# Mutating a minibinder against a halobacterial output domain

The binder covered a largely hydrophobic surface of its target, a halobacterial output domain-containing protein from an Actinomycetes bacterium. This surface comprised one face of a long helix, the neighbouring strands and a cysteine-containing loop.

Target sequence: MTEAREARLAHNESVFRTVNESINGIAIALGGDQPYEFICECSTSDCFERLVLTLAEYEHVRADGAYFLLAAGHEDIEVELVVETHDAYVIVEKDGVAGLAAHDADPRA

Starting 88-residue binder: DGALERFIRRVMKELFEILKRAARRTSSVREVVRIGLRFVRREFRRFRRRLERAGLGEDEVLRRVVGRAEIDLLLAAVQFTRRILAAQ

Predicted structure:
Amino acid sequence: MTEAREARLAHNESVFRTVNESINGIAIALGGDQPYEFICECSTSDCFERLVLTLAEYEHVRADGAYFLLAAGHEDIEVELVVETHDAYVIVEKDGVAGLAAHDADPRA
Amino acid sequence: DGALERFIRRVMKELFEILKRAARRTSSVREVVRIGLRFVRREFRRFRRRLERAGLGEDEVLRRVVGRAEIDLLLAAVQFTRRILAAQ
């Protein structure tokens, strides 16, 4: 619970997201027309799923800083909101981050 | 370019050893991957600076081959971590 809250408060701290951003940055420089392999960004320690996306599909995932790329079925619906469902992957929002930030920033605090 | 092939082989061997050393100190997948990610990014940054100093920074074929190799090694860092931690 405390770990899940900390994950919701730290948008870009996933190391796997950092790997994916590095892949994306390099792939864009290469001319970007073919699919590339990316890593599932779920929070489980033993997930190493590789997900095949085009750069356009990956950039769509990054359109919102709270969106994360997960292998299908790896989402935790108790703390993540599924935004899009595809055959091999889902896009989730780390829910509490936006809602908790609004509550934490409550002017009555 | 034989220098590029030697560089890639060296980085791959060193990456595996660095990940093994990290895995002795921690079972955190995230920490081991972070160490590997930093190493690969640093080595390729150094190699690109070497190419720039040699006047090869704008060679399109080299840029593509080096970029592809870096992506492959980033993926390898994750895969090697999986193998190493699963063996423990």

Binder helix 2 lay against target Val15, Phe16, Thr18, Val19 and Ser22, while helix 3 ran from target Leu30 past Ile26, Ile23 and Ile39 to Phe48. All structures were computed, and each change in binding reflects how a prediction model rated the interface, with nothing measured.

## Round 1: R41V/R82Q

The R41V/R82Q variant was predicted to bind more weakly than the starting design. Val41 lost the arginine's contact with target Ser22, while Gln82 still lay against target Phe48. Binder Leu37 also left target Val19, and binder Arg30 reached target Glu13. Either mutation could have been responsible.

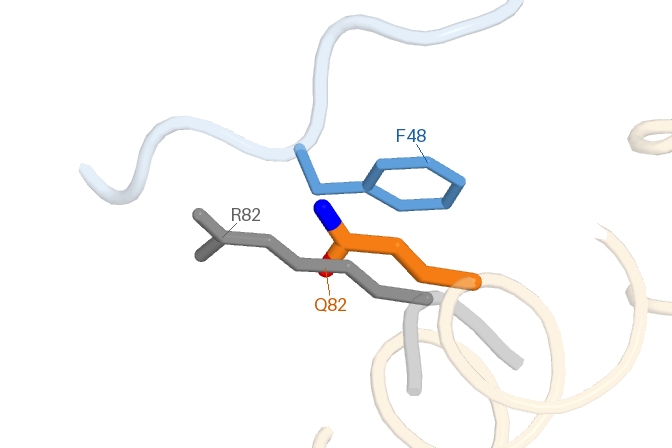
R82Q beside target Phe48, with the old side chain gray, the new one orange and the target's residues blue. Throughout, dashed lines are the polar contacts of just the one model drawn; the text follows the consensus of the predictions, so the two can differ.

## Round 2: V29H/R64F

V29H/R64F also weakened predicted binding. Binder Val29 had nestled against target Phe16, Ser45 and Phe48, but His29 kept only Ser45. Phe64 still touched target Leu30 but could not replace the arginine's hydrogen bond to its backbone. Both losses were plausible costs.

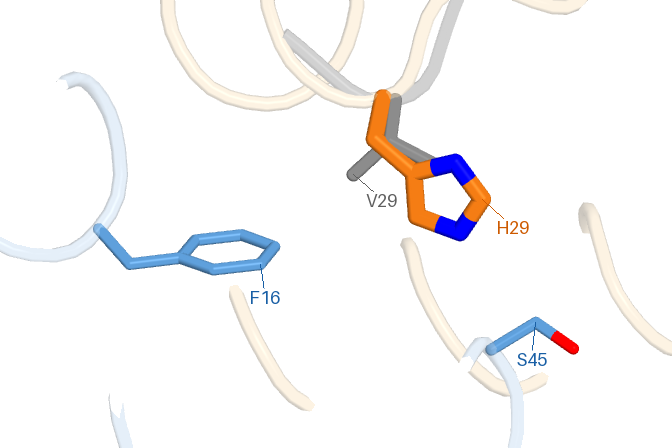
V29H near target Phe16 and Ser45, with the old binder laid onto the new pose.

## Round 3: R34V/E70D

With R34V/E70D, the binder was predicted to bind more weakly. Arg34 had only grazed target Val15, and Val34 found no lasting partner. Asp70 stayed against target Ile26, as the glutamate had, but binder Arg64 lost its hydrogen bond to target Leu30.

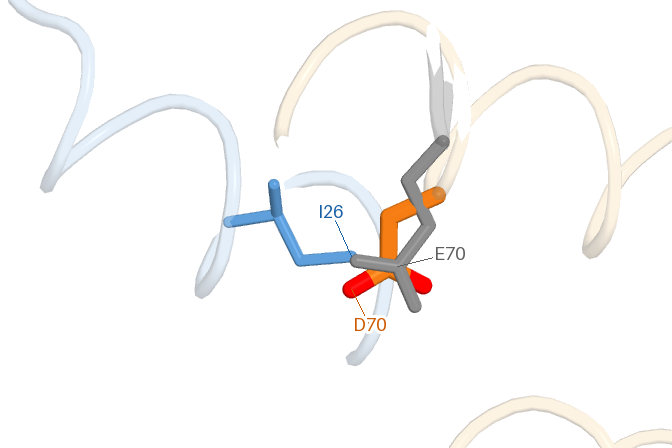
E70D beside target Ile26.

## Round 4: E70L

Predicted binding fell sharply with E70L. Binder Glu70 had rested on target Ile26, whereas Leu70 made no stable contact and the binder adopted a different pose. A hydrophobic neighbour was apparently not enough to make this a good site for leucine.

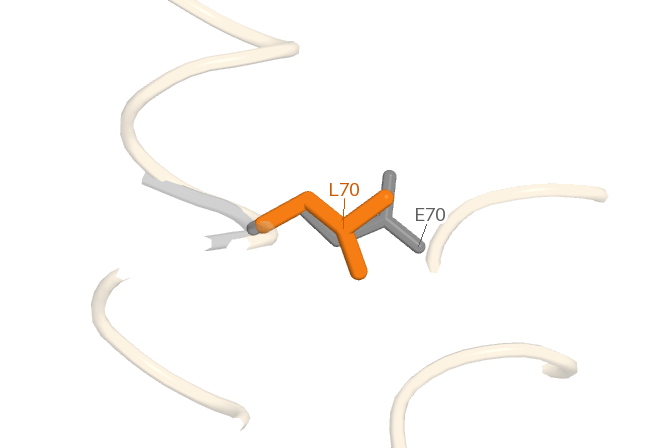
E70L, with the old binder laid onto the new pose and no target residue close enough to draw.

## Round 5: L74F

The L74F variant was predicted to bind much more weakly. Phe74 kept the leucine's contact with target Ser22 and added target Ile26. The contacts alone did not explain the drop, though the ring may have been too bulky to sit against the target helix.

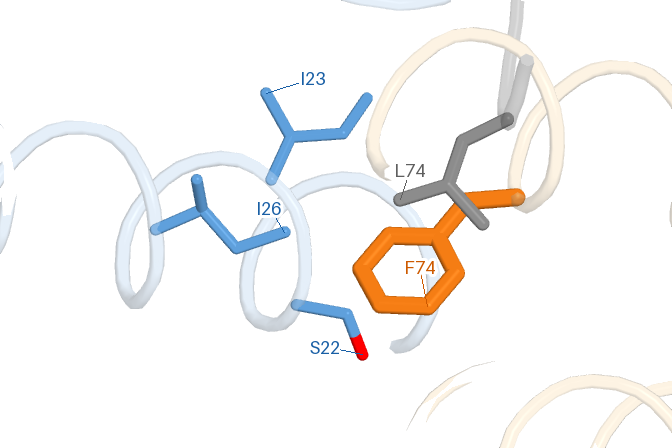
L74F with target Ser22, Ile23 and Ile26.

## Round 6: E70D

On its own, E70D gave weaker predicted binding, so it may have contributed in round 3. Both acidic side chains touched target Ile26. With the charge unchanged, the extra methylene of glutamate may have provided a better fit.

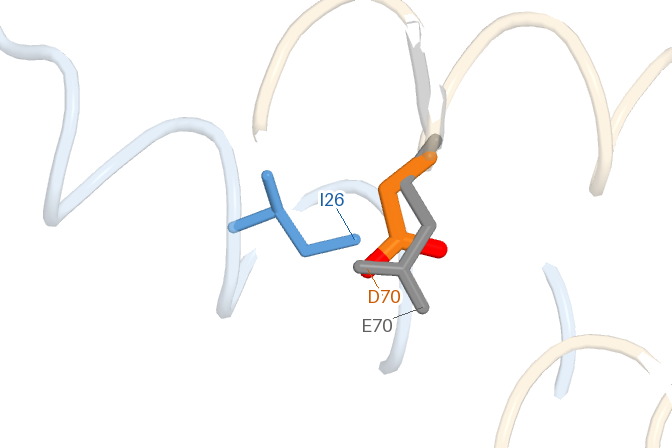
E70D next to target Ile26.

## Round 7: G67M

G67M greatly weakened predicted binding. Binder Gly67 had sat just within reach of target Ile26 and Leu30, and the variant could not be placed reliably on the target. Glycine probably allowed a close approach of the helices that left no room for methionine.

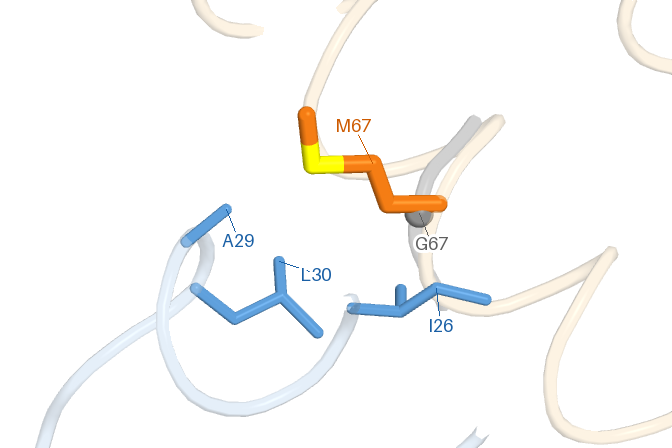
G67M with target Ile26, Ala29 and Leu30.

## Round 8: R68M/V78I

The binder carrying R68M/V78I was predicted to bind far more weakly. Met68 settled onto target Leu30 and Tyr36, which the arginine had only brushed. Ile78 kept target Ile39 but exchanged Phe48 for Phe16 and Val19, and binder Arg64 lost its hydrogen bond to target Leu30. The added hydrophobic contacts may have displaced better ones.

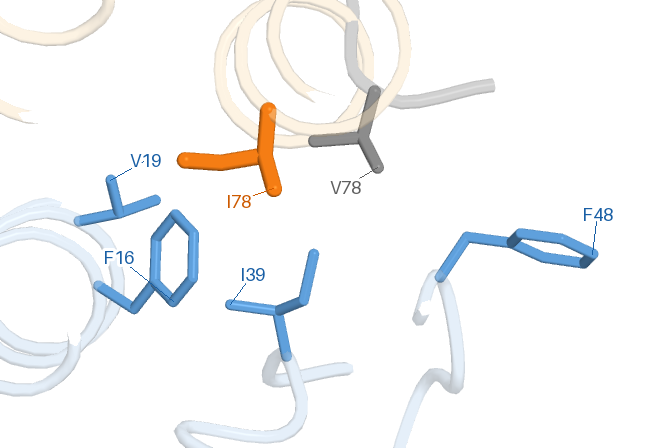
V78I among target Phe16, Val19, Ile39 and Phe48.

## Round 9: L74M

A large loss of predicted binding followed L74M. Met74 retained target Ser22 and reached Ile26. Binder Arg68 gained contact with target Tyr36, while binder Arg64 lost its bond to target Leu30. Both a flexible chain and a rigid ring had now fared poorly, suggesting that leucine's shorter reach suited this spot.

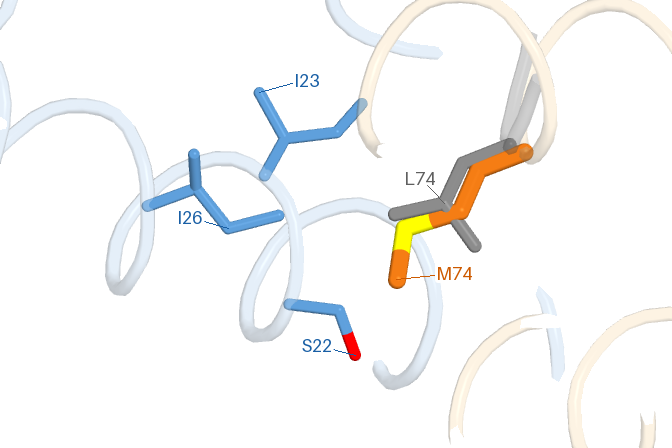
L74M with target Ser22, Ile23 and Ile26.

## Round 10: R41G

R41G left predicted binding essentially unchanged and was not kept, so the starting sequence remained the best design so far. Glycine gave up the contact with target Ser22, which thus seemed dispensable. This pointed toward R82Q as the cost in round 1, although valine and glycine need not behave alike.

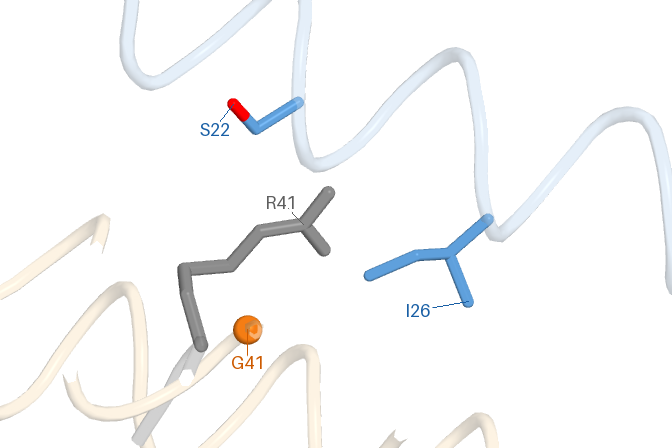
R41G near target Ser22 and Ile26.

## Round 11: R30N/E70P

The R30N/E70P variant was predicted to bind much more weakly. Binder Arg30 had touched target Val15 and hydrogen-bonded to the backbone of target Ser43, and binder Glu70 had met target Ile26. The new pose was too uncertain to assign contacts. Proline may have distorted helix 3, but its effect was not isolated.

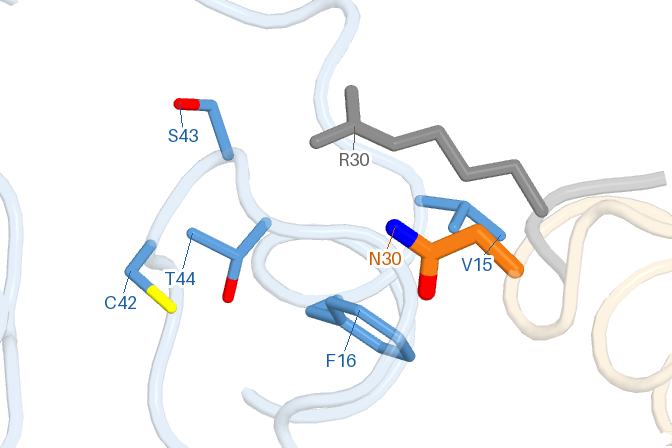
R30N near target Val15, Phe16 and Ser43, with the variant laid onto the earlier design's pose.

## Round 12: R30E

With R30E, the binder was predicted to bind more tightly, and it became the best design so far. Glu30 gave up the bond to target Ser43, kept Val15 and added Phe16. Binder Arg82 gained a hydrogen bond to the backbone of target Thr44. Removing one arginine from this loop may have let the other settle against it.

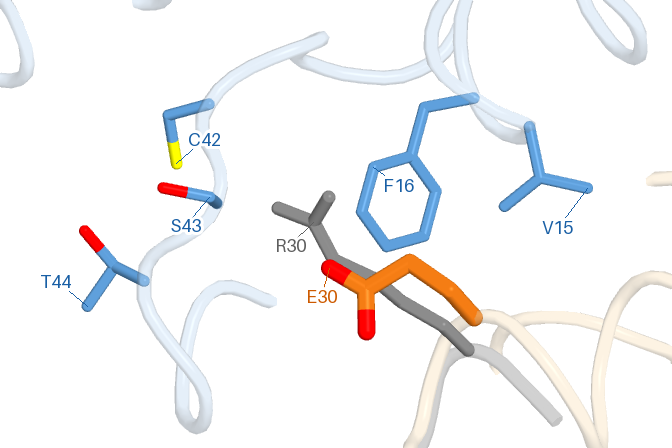
R30E with target Val15, Phe16, Ser43 and Thr44.

## Round 13: L75Y/R82H

Added to the R30E design, L75Y/R82H sharply reduced predicted binding. Tyr75 traded target Ile23 and Arg50 for Ile39. In the R30E design, binder Arg82 had touched target Phe16, Cys47 and Phe48 and bonded to the backbones of Thr44, Ser45 and Cys47. His82 kept the last two bonds and lay against target Asp46 and Phe48. Binder Val29, Gln79 and Arg83 also lost interactions, so the disturbance was widespread.

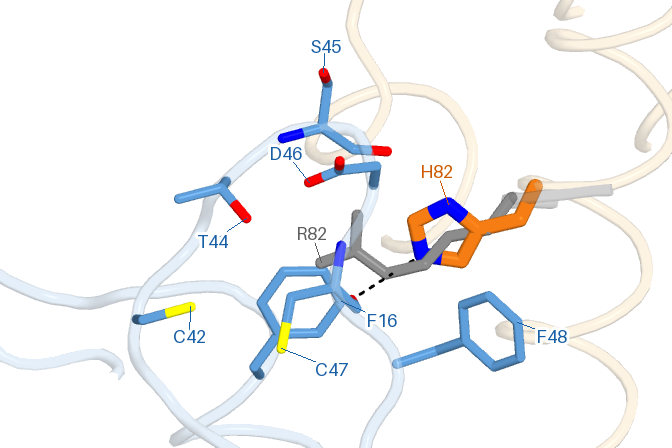
R82H with target Phe16 and loop residues including Thr44, Ser45, Cys47 and Phe48.

## Round 14: L75M

The L75M variant was predicted to bind more weakly than the best design so far. Met75 kept target Arg50 and reached Glu37 and Ile39 on the strands, but left Ile23 on the helix. Binder Arg82 added contact with target Ser45. These gains apparently did not make up for losing Ile23.

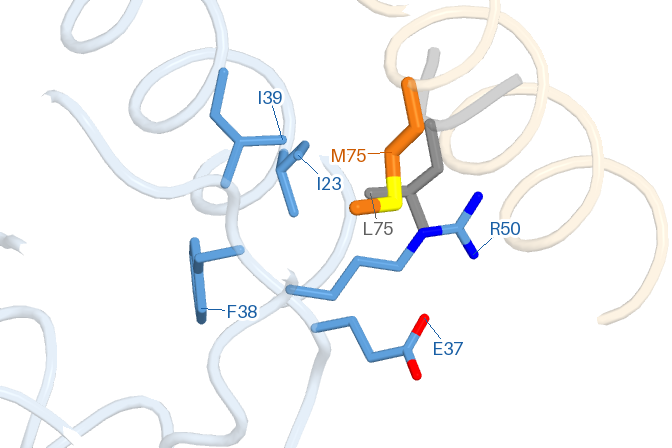
L75M among target Ile23, Glu37, Ile39 and Arg50.

## Round 15: I71V

Predicted binding was far weaker after I71V. Binder Ile71 had fitted among target Ile23, Ile26, Ala27 and Tyr36, and valine, one carbon smaller, reached only the two isoleucines. Hydrogen bonds from binder Arg41 to target Ser22 and binder Arg82 to target Thr44 also disappeared. Underfilling this hydrophobic site probably loosened the wider interface.

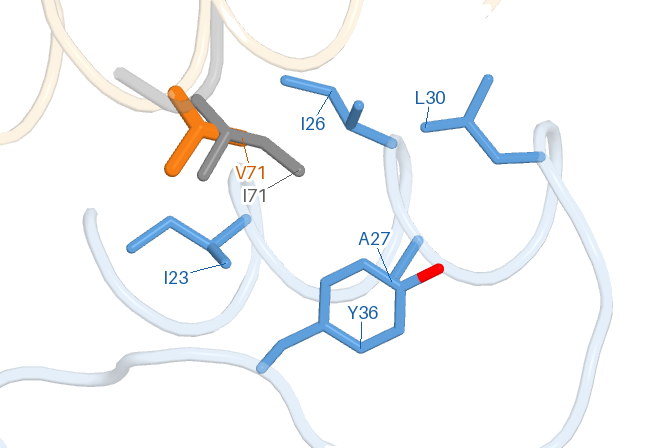
I71V among target Ile23, Ile26, Ala27, Leu30 and Tyr36.

## Round 16: E31K/R48M

E31K/R48M lowered predicted binding. Neither helix 2 position had a persistent target contact before or after mutation, so the contacts offered no explanation.

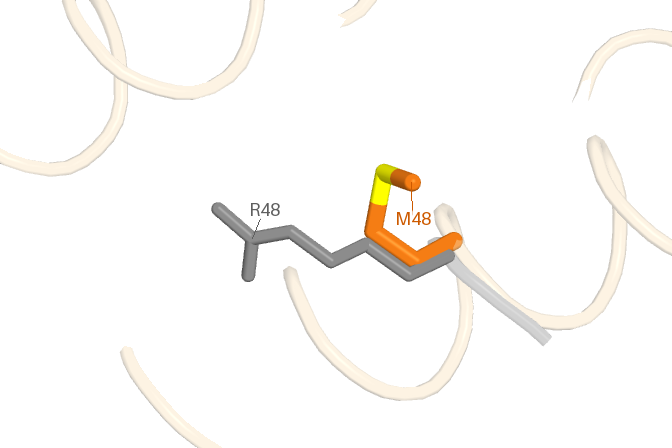
R48M, with no target residue close enough to draw.

## Round 17: L75Y

With only L75Y added, the R30E design was predicted to bind much more weakly. Tyr75 touched target Ile39 and Arg50 and hydrogen-bonded to Arg50 and the Phe48 backbone, but lost Ile23. Binder Gln79 and Arg41 lost their bonds to target Arg50 and Ser22, respectively. The large polar ring seemed a poor fit, and could by itself have accounted for round 13.

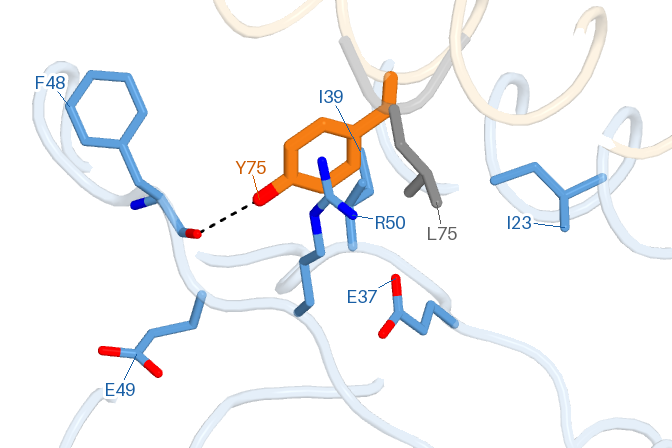
L75Y with target Ile23, Ile39, Phe48 and Arg50.

## Round 18: E30D/L37A

E30D/L37A brought a steep decline in predicted binding. Asp30 held target Val15 but lost Phe16, and Ala37 no longer reached target Thr18 or Val19. Binder Leu74 also left target Ser22, and binder Arg82 lost its bond to target Thr44. Shortening both side chains likely deprived helix 2 of support, though their shares were unresolved.

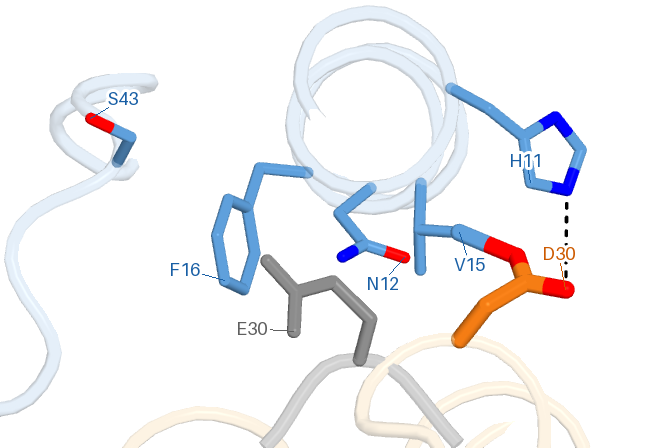
E30D near target Asn12, Val15, Phe16 and Ser43.

## Round 19: D1S/L75I

The D1S/L75I variant was predicted to bind more tightly, and both mutations were kept. Binder residue 1 made no lasting target contact in either form. Ile75 retained target Ile23 and Arg50 while adding Glu37 and Ile39. Binder Gln79 and Arg82 gained bonds to the backbones of target Phe48 and Cys42, respectively, although binder Leu37 left target Thr18 and binder Asp72 approached the like-charged target Glu37. L75I was the likelier cause, but was not tested alone.

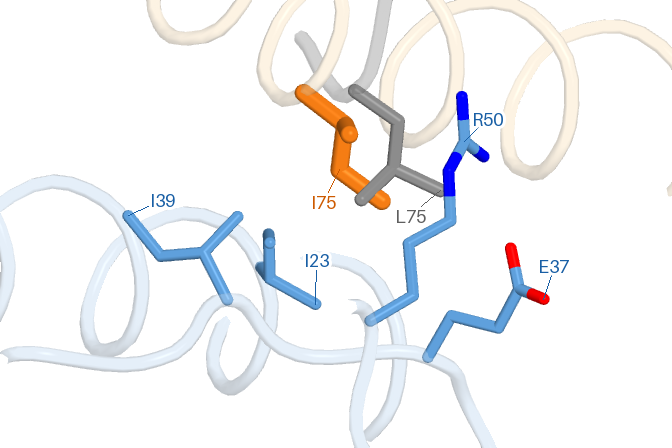
L75I among target Ile23, Glu37, Ile39 and Arg50.

## The final design: D1S/R30E/L75I

The best design overall carried D1S/R30E/L75I. It was predicted to bind far more tightly than the starting design, with a confidently modelled interface.

Final sequence: SGALERFIRRVMKELFEILKRAARRTSSVEEVVRIGLRFVRREFRRFRRRLERAGLGEDEVLRRVVGRAEIDLLIAAVQFTRRILAAQ

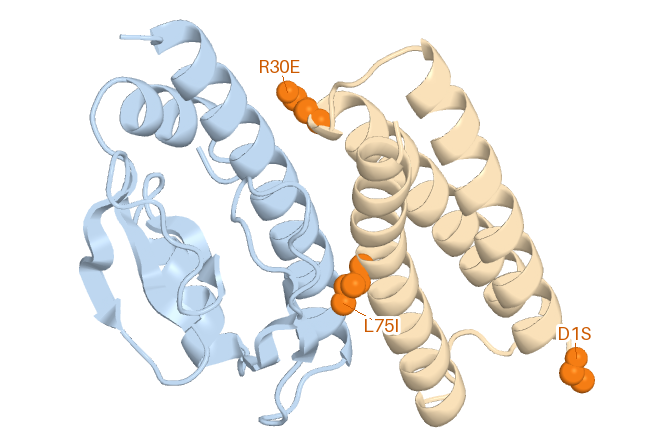
The final complex, with the target pale blue, the binder pale orange and the side chains changed by D1S/R30E/L75I as orange spheres.

## What this target wants from a binder

The predictions favored closely fitted aliphatic side chains along binder helix 3. Ile71 and Ile75 each bridged target Ile23 and the strands, Leu74 lay against the target helix, and Val78 met target Phe16, Val19 and Ile39. Glycine was preferred to methionine at binder position 67, and glutamate to every replacement tried at 70.

Polar side chains flanked this core. Binder Arg64 bonded to the backbone of target Leu30 at one end, while binder Gln79 and Arg82 bonded to the backbone of the target loop at the other, though none was mutated alone. On helix 2, the predictions favored glutamate over arginine at position 30, beside target Val15, and tolerated the loss of Arg41. Support for keeping binder Val29 and Leu37 came only from paired mutations.

The changes to avoid were shrinking Ile71, putting longer or aromatic side chains at 74 or 75, and adding bulk at 67. Several variants gained contacts yet were predicted to bind more weakly, so the shape of a side chain appeared to matter more than how much of the target it touched.